Researcher: How can an antibody grip a protein surface where exposed hydrocarbon lies beside charged side chains, covering the first without stranding the second away from water? The target is a bacterial DUF3842 family protein.

Target: MNIGVIDGMGGGLGSQIIESLKKEIDDSVKIIALGVNSGATMNMIRAGAHKGATGENAIKVSVGDLDIITGPLGIIIPNSMMGEITPGVAEAVASCRGKKFLLCINQPHVELIDVENKPVSVLIKELVQRIKDYIKSKTC

Starting antibody Fv: VH: EVQLVESGGGLVQPGGSLRLSCAASGFTFSDSEIHWVRQAPGKGLEWVAYIDLVYGVTYYADSVKGRFTISADTSKNTAYLQMNSLRAEDTAVYYCARDDAYSWSFDLDYWGQGTLVTVSS VL: DIQMTQSPSSLSASVGDRVTITCRASQSIGSDLAWYQQKPGKAPKLLIYSASSLQSGVPSRFSGSRSGTDFTLTISSLQPEDFATYYCQQALPKPLTFGQGTKVEIK

Predicted structure:
Amino acid sequence: MNIGVIDGMGGGLGSQIIESLKKEIDDSVKIIALGVNSGATMNMIRAGAHKGATGENAIKVSVGDLDIITGPLGIIIPNSMMGEITPGVAEAVASCRGKKFLLCINQPHVELIDVENKPVSVLIKELVQRIKDYIKSKTC
Amino acid sequence: EVQLVESGGGLVQPGGSLRLSCAASGFTFSDSEIHWVRQAPGKGLEWVAYIDLVYGVTYYADSVKGRFTISADTSKNTAYLQMNSLRAEDTAVYYCARDDAYSWSFDLDYWGQGTLVTVSS
Amino acid sequence: DIQMTQSPSSLSASVGDRVTITCRASQSIGSDLAWYQQKPGKAPKLLIYSASSLQSGVPSRFSGSRSGTDFTLTISSLQPEDFATYYCQQALPKPLTFGQGTKVEIK
């Protein structure tokens, strides 16, 4: 079971997701850090990811290996994160076979209707619980 | 030809310190992951620590955390294991090993010859 | 931590014998398991990675297989140079863990 955590910028949200996953998910589940820049990848590995890779081509190739994909909503929105999420990355992530569990964080020029605004810490707890339930449903 | 050569082993008293070196050649050291694995006399293998040289990230076994520090000097193609507050149970042959950088799993494809550390009064 | 339970701890065999060594993971590790050979006074040598993939330069008489959390190393026709200790290793998240080893001795 491979979980890919995809993030840009400083990797802060991805790192928080990984820290929570490491507390709640079985150690046998592989957590792969996929940063759009090397700083994001480094911070996510420091947070507990198993291994990582950096950049558009690495992400595009690696998403085929993933059963679960998680990170901020922007990873499937072209030109998000100040342009760090290229159209190619967004397409590859959105189109891959892995199930996406994405944080609904405010994005420029995007409004999600009927979504309750919650603190990031609450969203991450809910995200991790949904991932736990999904893993359990696939291993039984 | 991939080679890893450990050095710096020896006899040390309990509570003492020792620094092991792992000199690497035949591959791109700065793109690699280097592990330390130890083997107590007549015993099995125990993983100790690793360093990811691309991202500068380190991890340690609970038995050595806080006492051992893994580091590297990419200009010298050398990894290090600084061992402090040594205990009798740290007595072992210490191997350095390379992890395959293109795998999502930890497969130690090349190993050094080992260096013996003896912690005794 | 993932425990690897290896069996048998030792075995005696003759040249030409088929030898089977098993390793069980305490929880699912997929196919992320490696096998190593260690001769006395020497470092371990990688034989099998990803449960069944043969490392370059390893003779084809070595093979690996997986059934759930049970992993098997098979030597189809034991040779004189195969008398050694064999270790499995889970290749998943840290800490990395090894089986206790299986010593293969001449009968």

Modeller: None of these antibodies has been made or assayed, so every structure and outcome is a prediction. Numbering runs sequentially along each chain. Antibody residues carry VH or VL, and unlabelled residues are the target's.

Researcher: What does VH Trp104Phe + VL Pro93Leu do?

Modeller: VH Trp104, in CDR-H3, rests against Ile32 and Lys51 and hydrogen-bonds to Asp65; VL Pro93, in CDR-L3, touches Asp27. The result is a predicted loss, with no reliable pose. Phenylalanine lacks tryptophan's ring NH, but either mutation could be responsible.

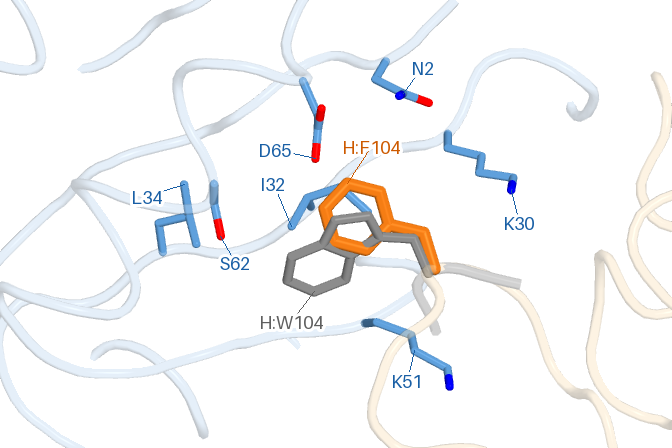
VH Trp104Phe near Ile32, Lys51 and Asp65, with the old side chain gray, the new one orange and target residues blue. Only one of the repeated predictions is pictured each time, with dashes for its possible hydrogen bonds; the text goes by what most predictions agree on, which may be fewer bonds.

Researcher: And VH Asp99Glu?

Modeller: This CDR-H3 aspartate forms a salt bridge with Lys51. The predicted loss is large, and the placement becomes uncertain. Since the charge is unchanged, the extra methylene probably fits poorly.

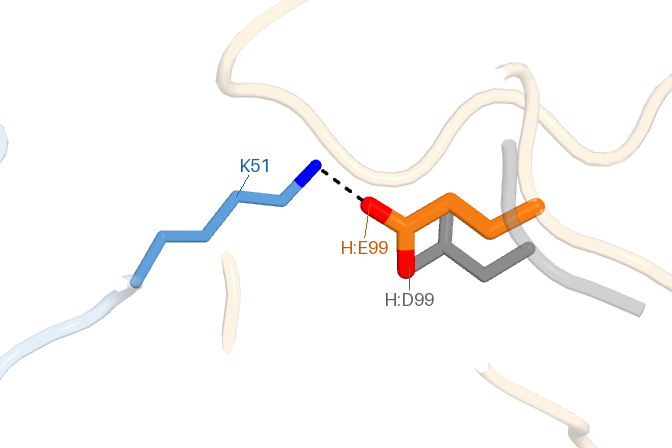
VH Asp99Glu beside Lys51.

Researcher: What about VH Tyr55Asp?

Modeller: From CDR-H2, the tyrosine covers Ser38, Thr41, Met42 and Ile45 on a helix and hydrogen-bonds to Thr54. Replacing it brings a large predicted loss and no dependable complex. A short carboxylate is presumably poor cover for that partly greasy surface.

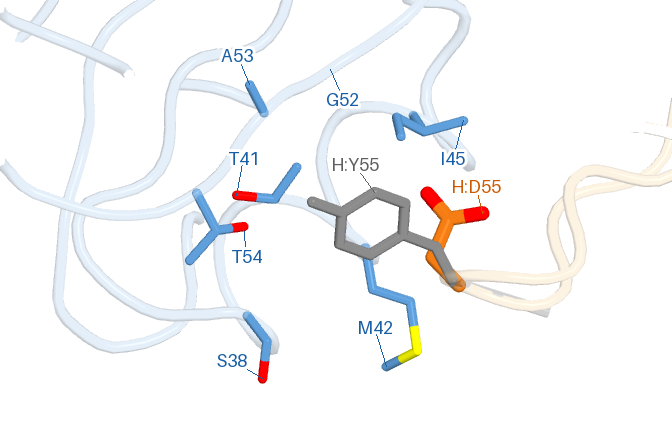
VH Tyr55Asp laid onto the parent's pose, near Ser38, Thr41, Met42, Ile45 and Thr54.

Researcher: How does VH Trp104Phe + VL Pro93Phe fare?

Modeller: These again replace the tryptophan at Ile32, Lys51 and Asp65 and the proline at Asp27. A loss is predicted, without a trustworthy pose. The shared VH mutation is a suspect, though both mutants also give up proline's rigidity.

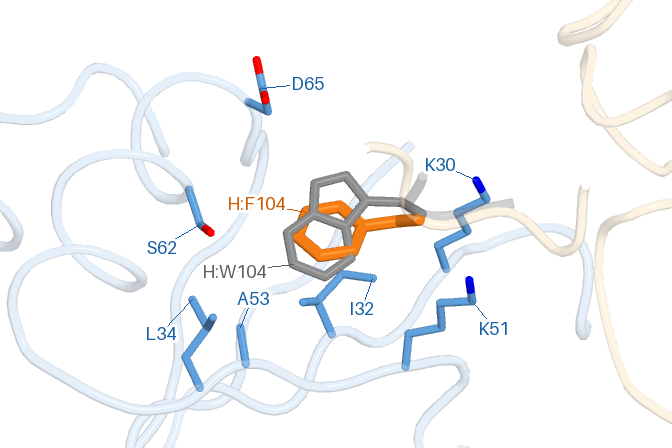
VH Trp104Phe near Ile32, Lys51 and Asp65.

Researcher: What happens with VH Asp31Glu + VH Tyr50Ser?

Modeller: VH Asp31, in CDR-H1, has no lasting contact, and VH Tyr50, in CDR-H2, grazes His50. The pair gives a predicted gain and becomes the parent. Neither new residue holds the target. VL Gln27 gains a hydrogen bond to Asp26, but the VH Glu33 salt bridge to Lys51 disappears, as do hydrogen bonds from VH Tyr59 and VL Lys94 to the target's backbone. The contacts don't explain the gain.

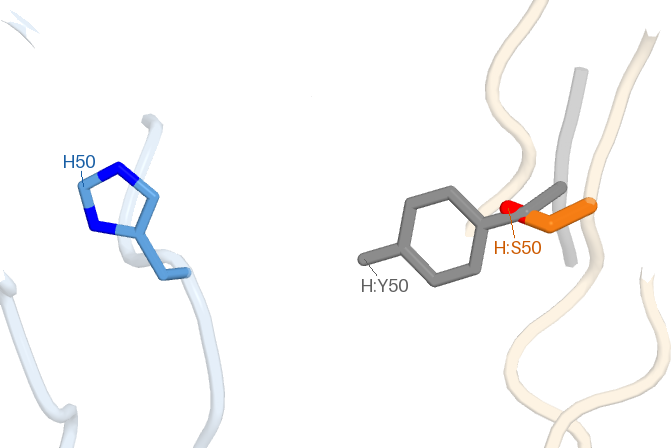
VH Tyr50Ser near His50.

Researcher: And VH Glu31Asp + VH Ser50Tyr + VH Asp52Asn + VH Tyr102Phe?

Modeller: Of these, only VH Asp52 touches the target, brushing Ile45. Together they cause a large predicted loss. No convincing pose emerges, and the cause can't be assigned.

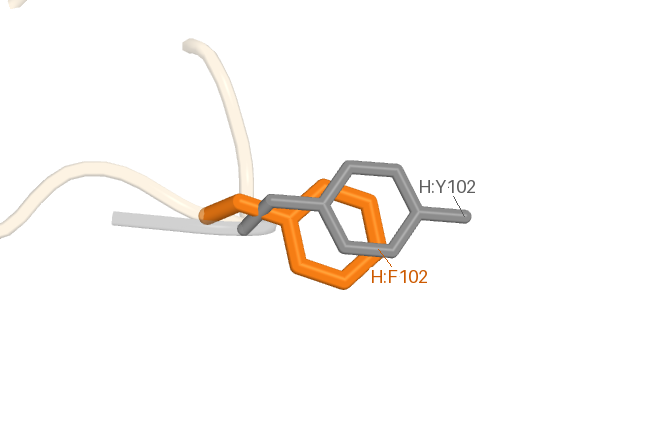
VH Tyr102Phe, with no target residue close enough to draw.

Researcher: What of VH Tyr59Leu + VH Phe106Met?

Modeller: The tyrosine skims Ile45 and Ala49, while the CDR-H3 phenylalanine lies against Lys51. This mutant shows a large predicted loss and docks unreliably. Flexible side chains may support the interface less well than flat rings, but the two effects are inseparable.

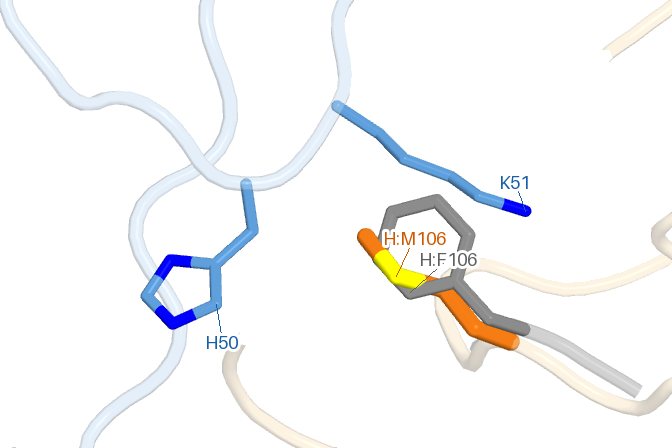
VH Phe106Met beside His50 and Lys51.

Researcher: How about VL Leu92Phe alone?

Modeller: This CDR-L3 leucine presses on Lys30 and His50. A large loss is predicted, with the binding mode unresolved. The ring may be hard to accommodate in this parent's loops.

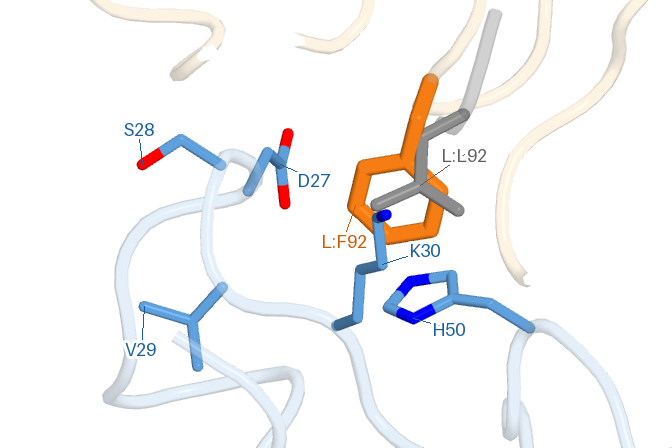
VL Leu92Phe near Ser28, Val29, Lys30 and His50.

Researcher: And VH Asp52Asn + VH Asp99Asn + VL Leu92Phe + VL Pro93Glu?

Modeller: The old residues respectively brush Ile45, pair with Lys51, press on Lys30 and His50, and touch Asp27. Here there is a predicted gain, and all four enter the parent. VH Asn52 makes no lasting contact, VH Asn99 hydrogen-bonds to Lys51, VL Phe92 spreads across Ser28, Val29 and Lys30, and VL Glu93 hydrogen-bonds to His50.

CDR-H3 also adjusts. VH Trp104 exchanges its Lys51 packing and Asp65 hydrogen bond for a backbone bond to Lys30, VH Asp100 gains one to Lys51, and VH Phe106 reaches His50. No single mutation earns the credit, but the VL phenylalanine's effect evidently depends on its company. Perhaps removing the adjacent proline lets the loop accommodate it.

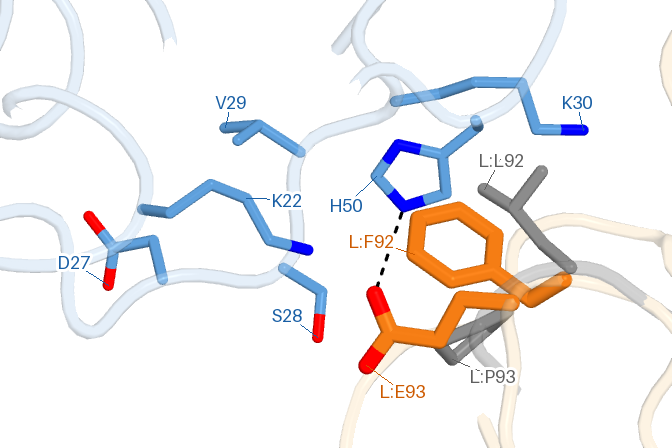
VL Leu92Phe + VL Pro93Glu near Ser28, Val29, Lys30 and His50.

Researcher: What does VH Val57Asn do?

Modeller: This CDR-H2 valine sits against Ile45 and Arg46. The change is a predicted loss. Asparagine keeps only Ile45, and VH Phe106 leaves His50, although VH Tyr55 gains a hydrogen bond to the Thr54 backbone. Valine probably suits isoleucine and arginine's hydrocarbon stem better than an amide does.

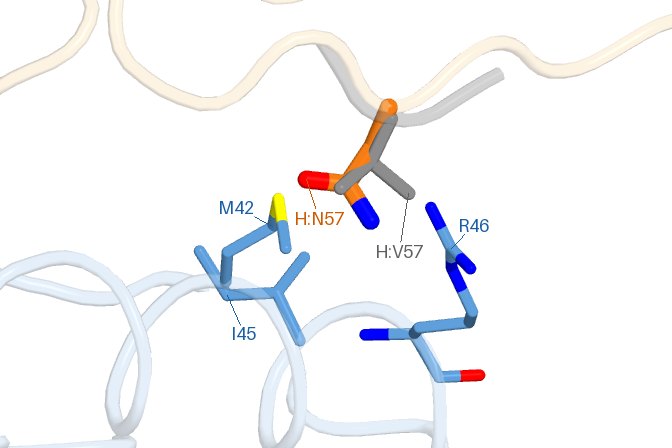
VH Val57Asn near Met42, Ile45 and Arg46.

Researcher: And VH Ser50Tyr by itself?

Modeller: The serine has no persistent target contact. Restoring tyrosine yields a predicted gain, making this the parent. The ring only grazes Ile45, but the VH Glu33 salt bridge to Lys51 returns, suggesting that tyrosine helps position that glutamate. The earlier gain with serine came in a different background, alongside another mutation.

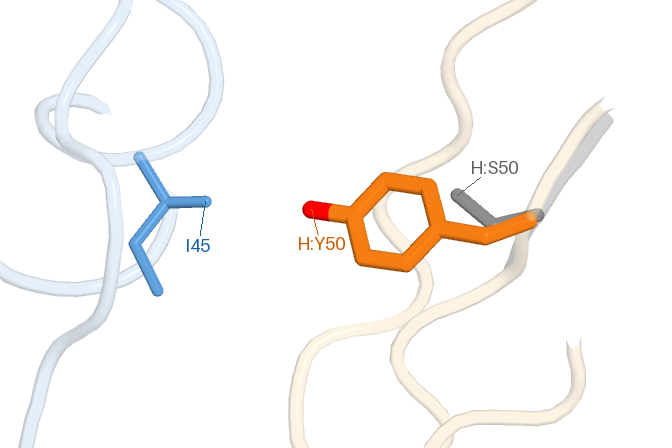
VH Ser50Tyr near Ile45.

Researcher: What about VH Val57Ile + VH Ser103Asp + VH Phe106His + VL Phe92Ile?

Modeller: VH Val57 meets Ile45 and Arg46, VH Ser103 has a backbone hydrogen bond with Lys51, VH Phe106 covers His50 and Lys51, and VL Phe92 covers Ser28 through Lys30. The set produces a large predicted loss and no credible pose. With so much of the interface altered, no culprit stands out.

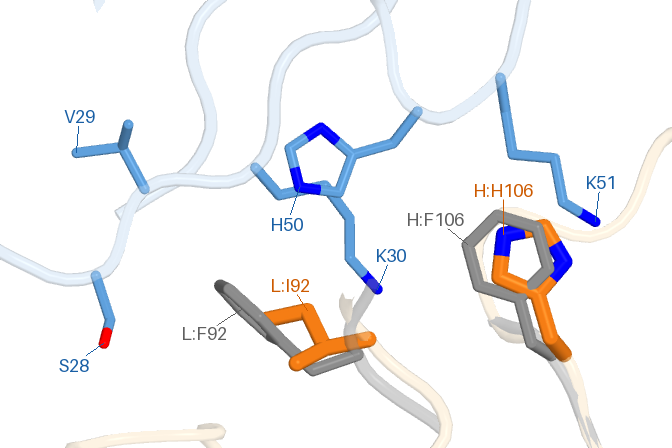
VL Phe92Ile + VH Phe106His laid onto the parent's pose, near Ser28, Val29, Lys30, His50 and Lys51.

Researcher: How does VH Glu31Asp + VH Asp107Pro + VL Gly30Ser + VL Glu93Pro fare?

Modeller: Only VL Glu93 has a steady contact, its hydrogen bond to His50. The predicted loss is large, leaving the pose in doubt. Proline cannot make that side-chain bond, and the new prolines could distort both CDR3 loops, but neither explanation is isolated.

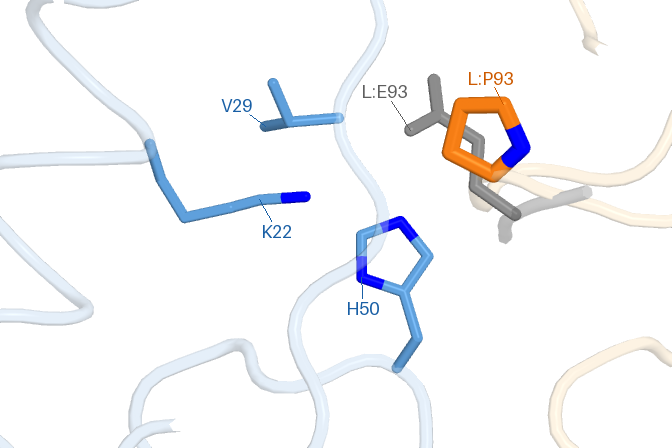
VL Glu93Pro laid onto the parent's pose, near Lys22, Val29 and His50.

Researcher: And VH Tyr55Phe + VH Ser103Val?

Modeller: The tyrosine covers the helix and bonds to Thr54; the serine shares a backbone bond with Lys51. A large predicted loss follows. The antibody docks differently, with VH Phe55 against Gln16, Ser121 and Ile124, and VH Val103 brushing Val120. Losing the hydroxyl or crowding CDR-H3 with a branched side chain might unsettle the original pose.

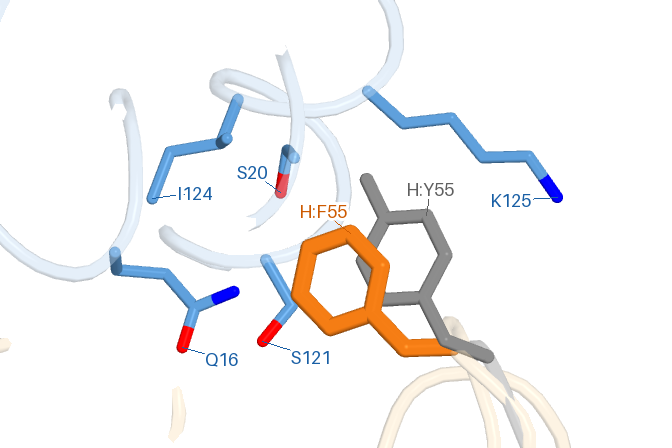
VH Tyr55Phe near Gln16, Ser121 and Ile124, with the parent laid onto the new pose.

Researcher: What happens with VH Phe106Leu?

Modeller: The ring lies across His50 and Lys51. Leucine registers a predicted loss. It keeps only Lys51, while VL Glu93 gains a salt bridge to Lys22 and VL Lys94 bonds to the His50 backbone. Those additions apparently don't compensate for the broad aromatic face.

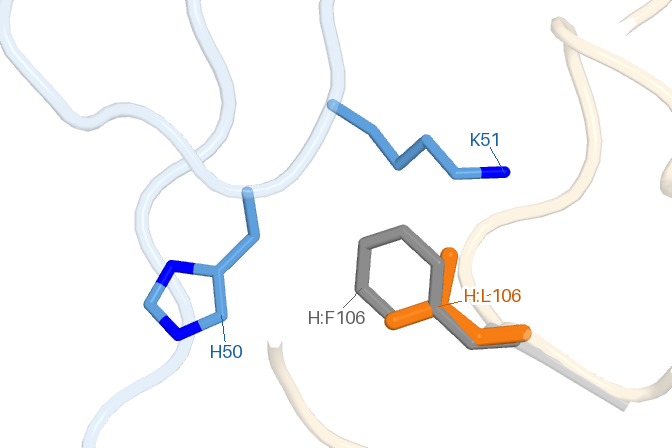
VH Phe106Leu beside His50 and Lys51.

Researcher: And VH Asn99Asp + VH Trp104Phe?

Modeller: The asparagine hydrogen-bonds to Lys51. The tryptophan now touches Asn2, Ile32, Ser62, Asp65 and Leu66, with its backbone bond to Lys30. This pair suffers a large predicted loss. Aspartate restores a salt bridge to Lys51, and phenylalanine keeps the backbone bond but packs against only Ile32 and Asp65. Reduced coverage is a plausible cause, though the charge change may contribute.

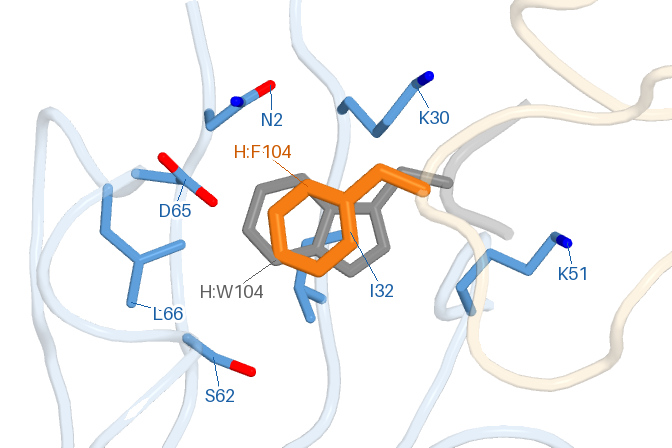
VH Asn99Asp's companion mutation, VH Trp104Phe, near Asn2, Ile32, Ser62, Asp65 and Leu66.

Researcher: Which design is best overall?

Modeller: The parent with VH Tyr50 restored, which carries VH Asp31Glu + VH Asp52Asn + VH Asp99Asn + VL Leu92Phe + VL Pro93Glu. It shows a large predicted gain over the start, with a confidently modelled interface.

Final Fv: VH: EVQLVESGGGLVQPGGSLRLSCAASGFTFSESEIHWVRQAPGKGLEWVAYINLVYGVTYYADSVKGRFTISADTSKNTAYLQMNSLRAEDTAVYYCARNDAYSWSFDLDYWGQGTLVTVSS VL: DIQMTQSPSSLSASVGDRVTITCRASQSIGSDLAWYQQKPGKAPKLLIYSASSLQSGVPSRFSGSRSGTDFTLTISSLQPEDFATYYCQQAFEKPLTFGQGTKVEIK

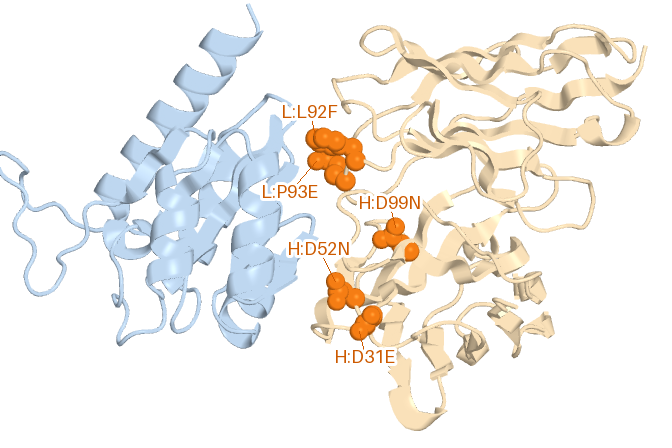
The final complex, with the target pale blue, the antibody pale orange and side chains differing from the start as orange spheres.

Researcher: So what does this target want from a binder?

Modeller: The predictions favor surrounding Lys51 with VH Glu33, a short polar side chain at VH 99, and backbone hydrogen bonds from VH Asp100, VH Ser103 and VH Ser105. VH Tyr50 seems to support that arrangement. On the helix they favor tyrosine at VH 55 and nonpolar valine at VH 57. Broad rings suit VH 104, over Ile32, and VH 106, over His50 and Lys51. VL Asp32 pairs with Lys30, while VL Phe92 and VL Glu93 cover the neighboring loop and bond to His50, though they are favored only as part of a combination.

The predictions argue against lengthening VH 99, putting small polar residues at VH 55 or VH 57, and replacing the ring at VH 106. Every mutant that shrinks VH Trp104 is also a predicted loss, although each carries a second mutation.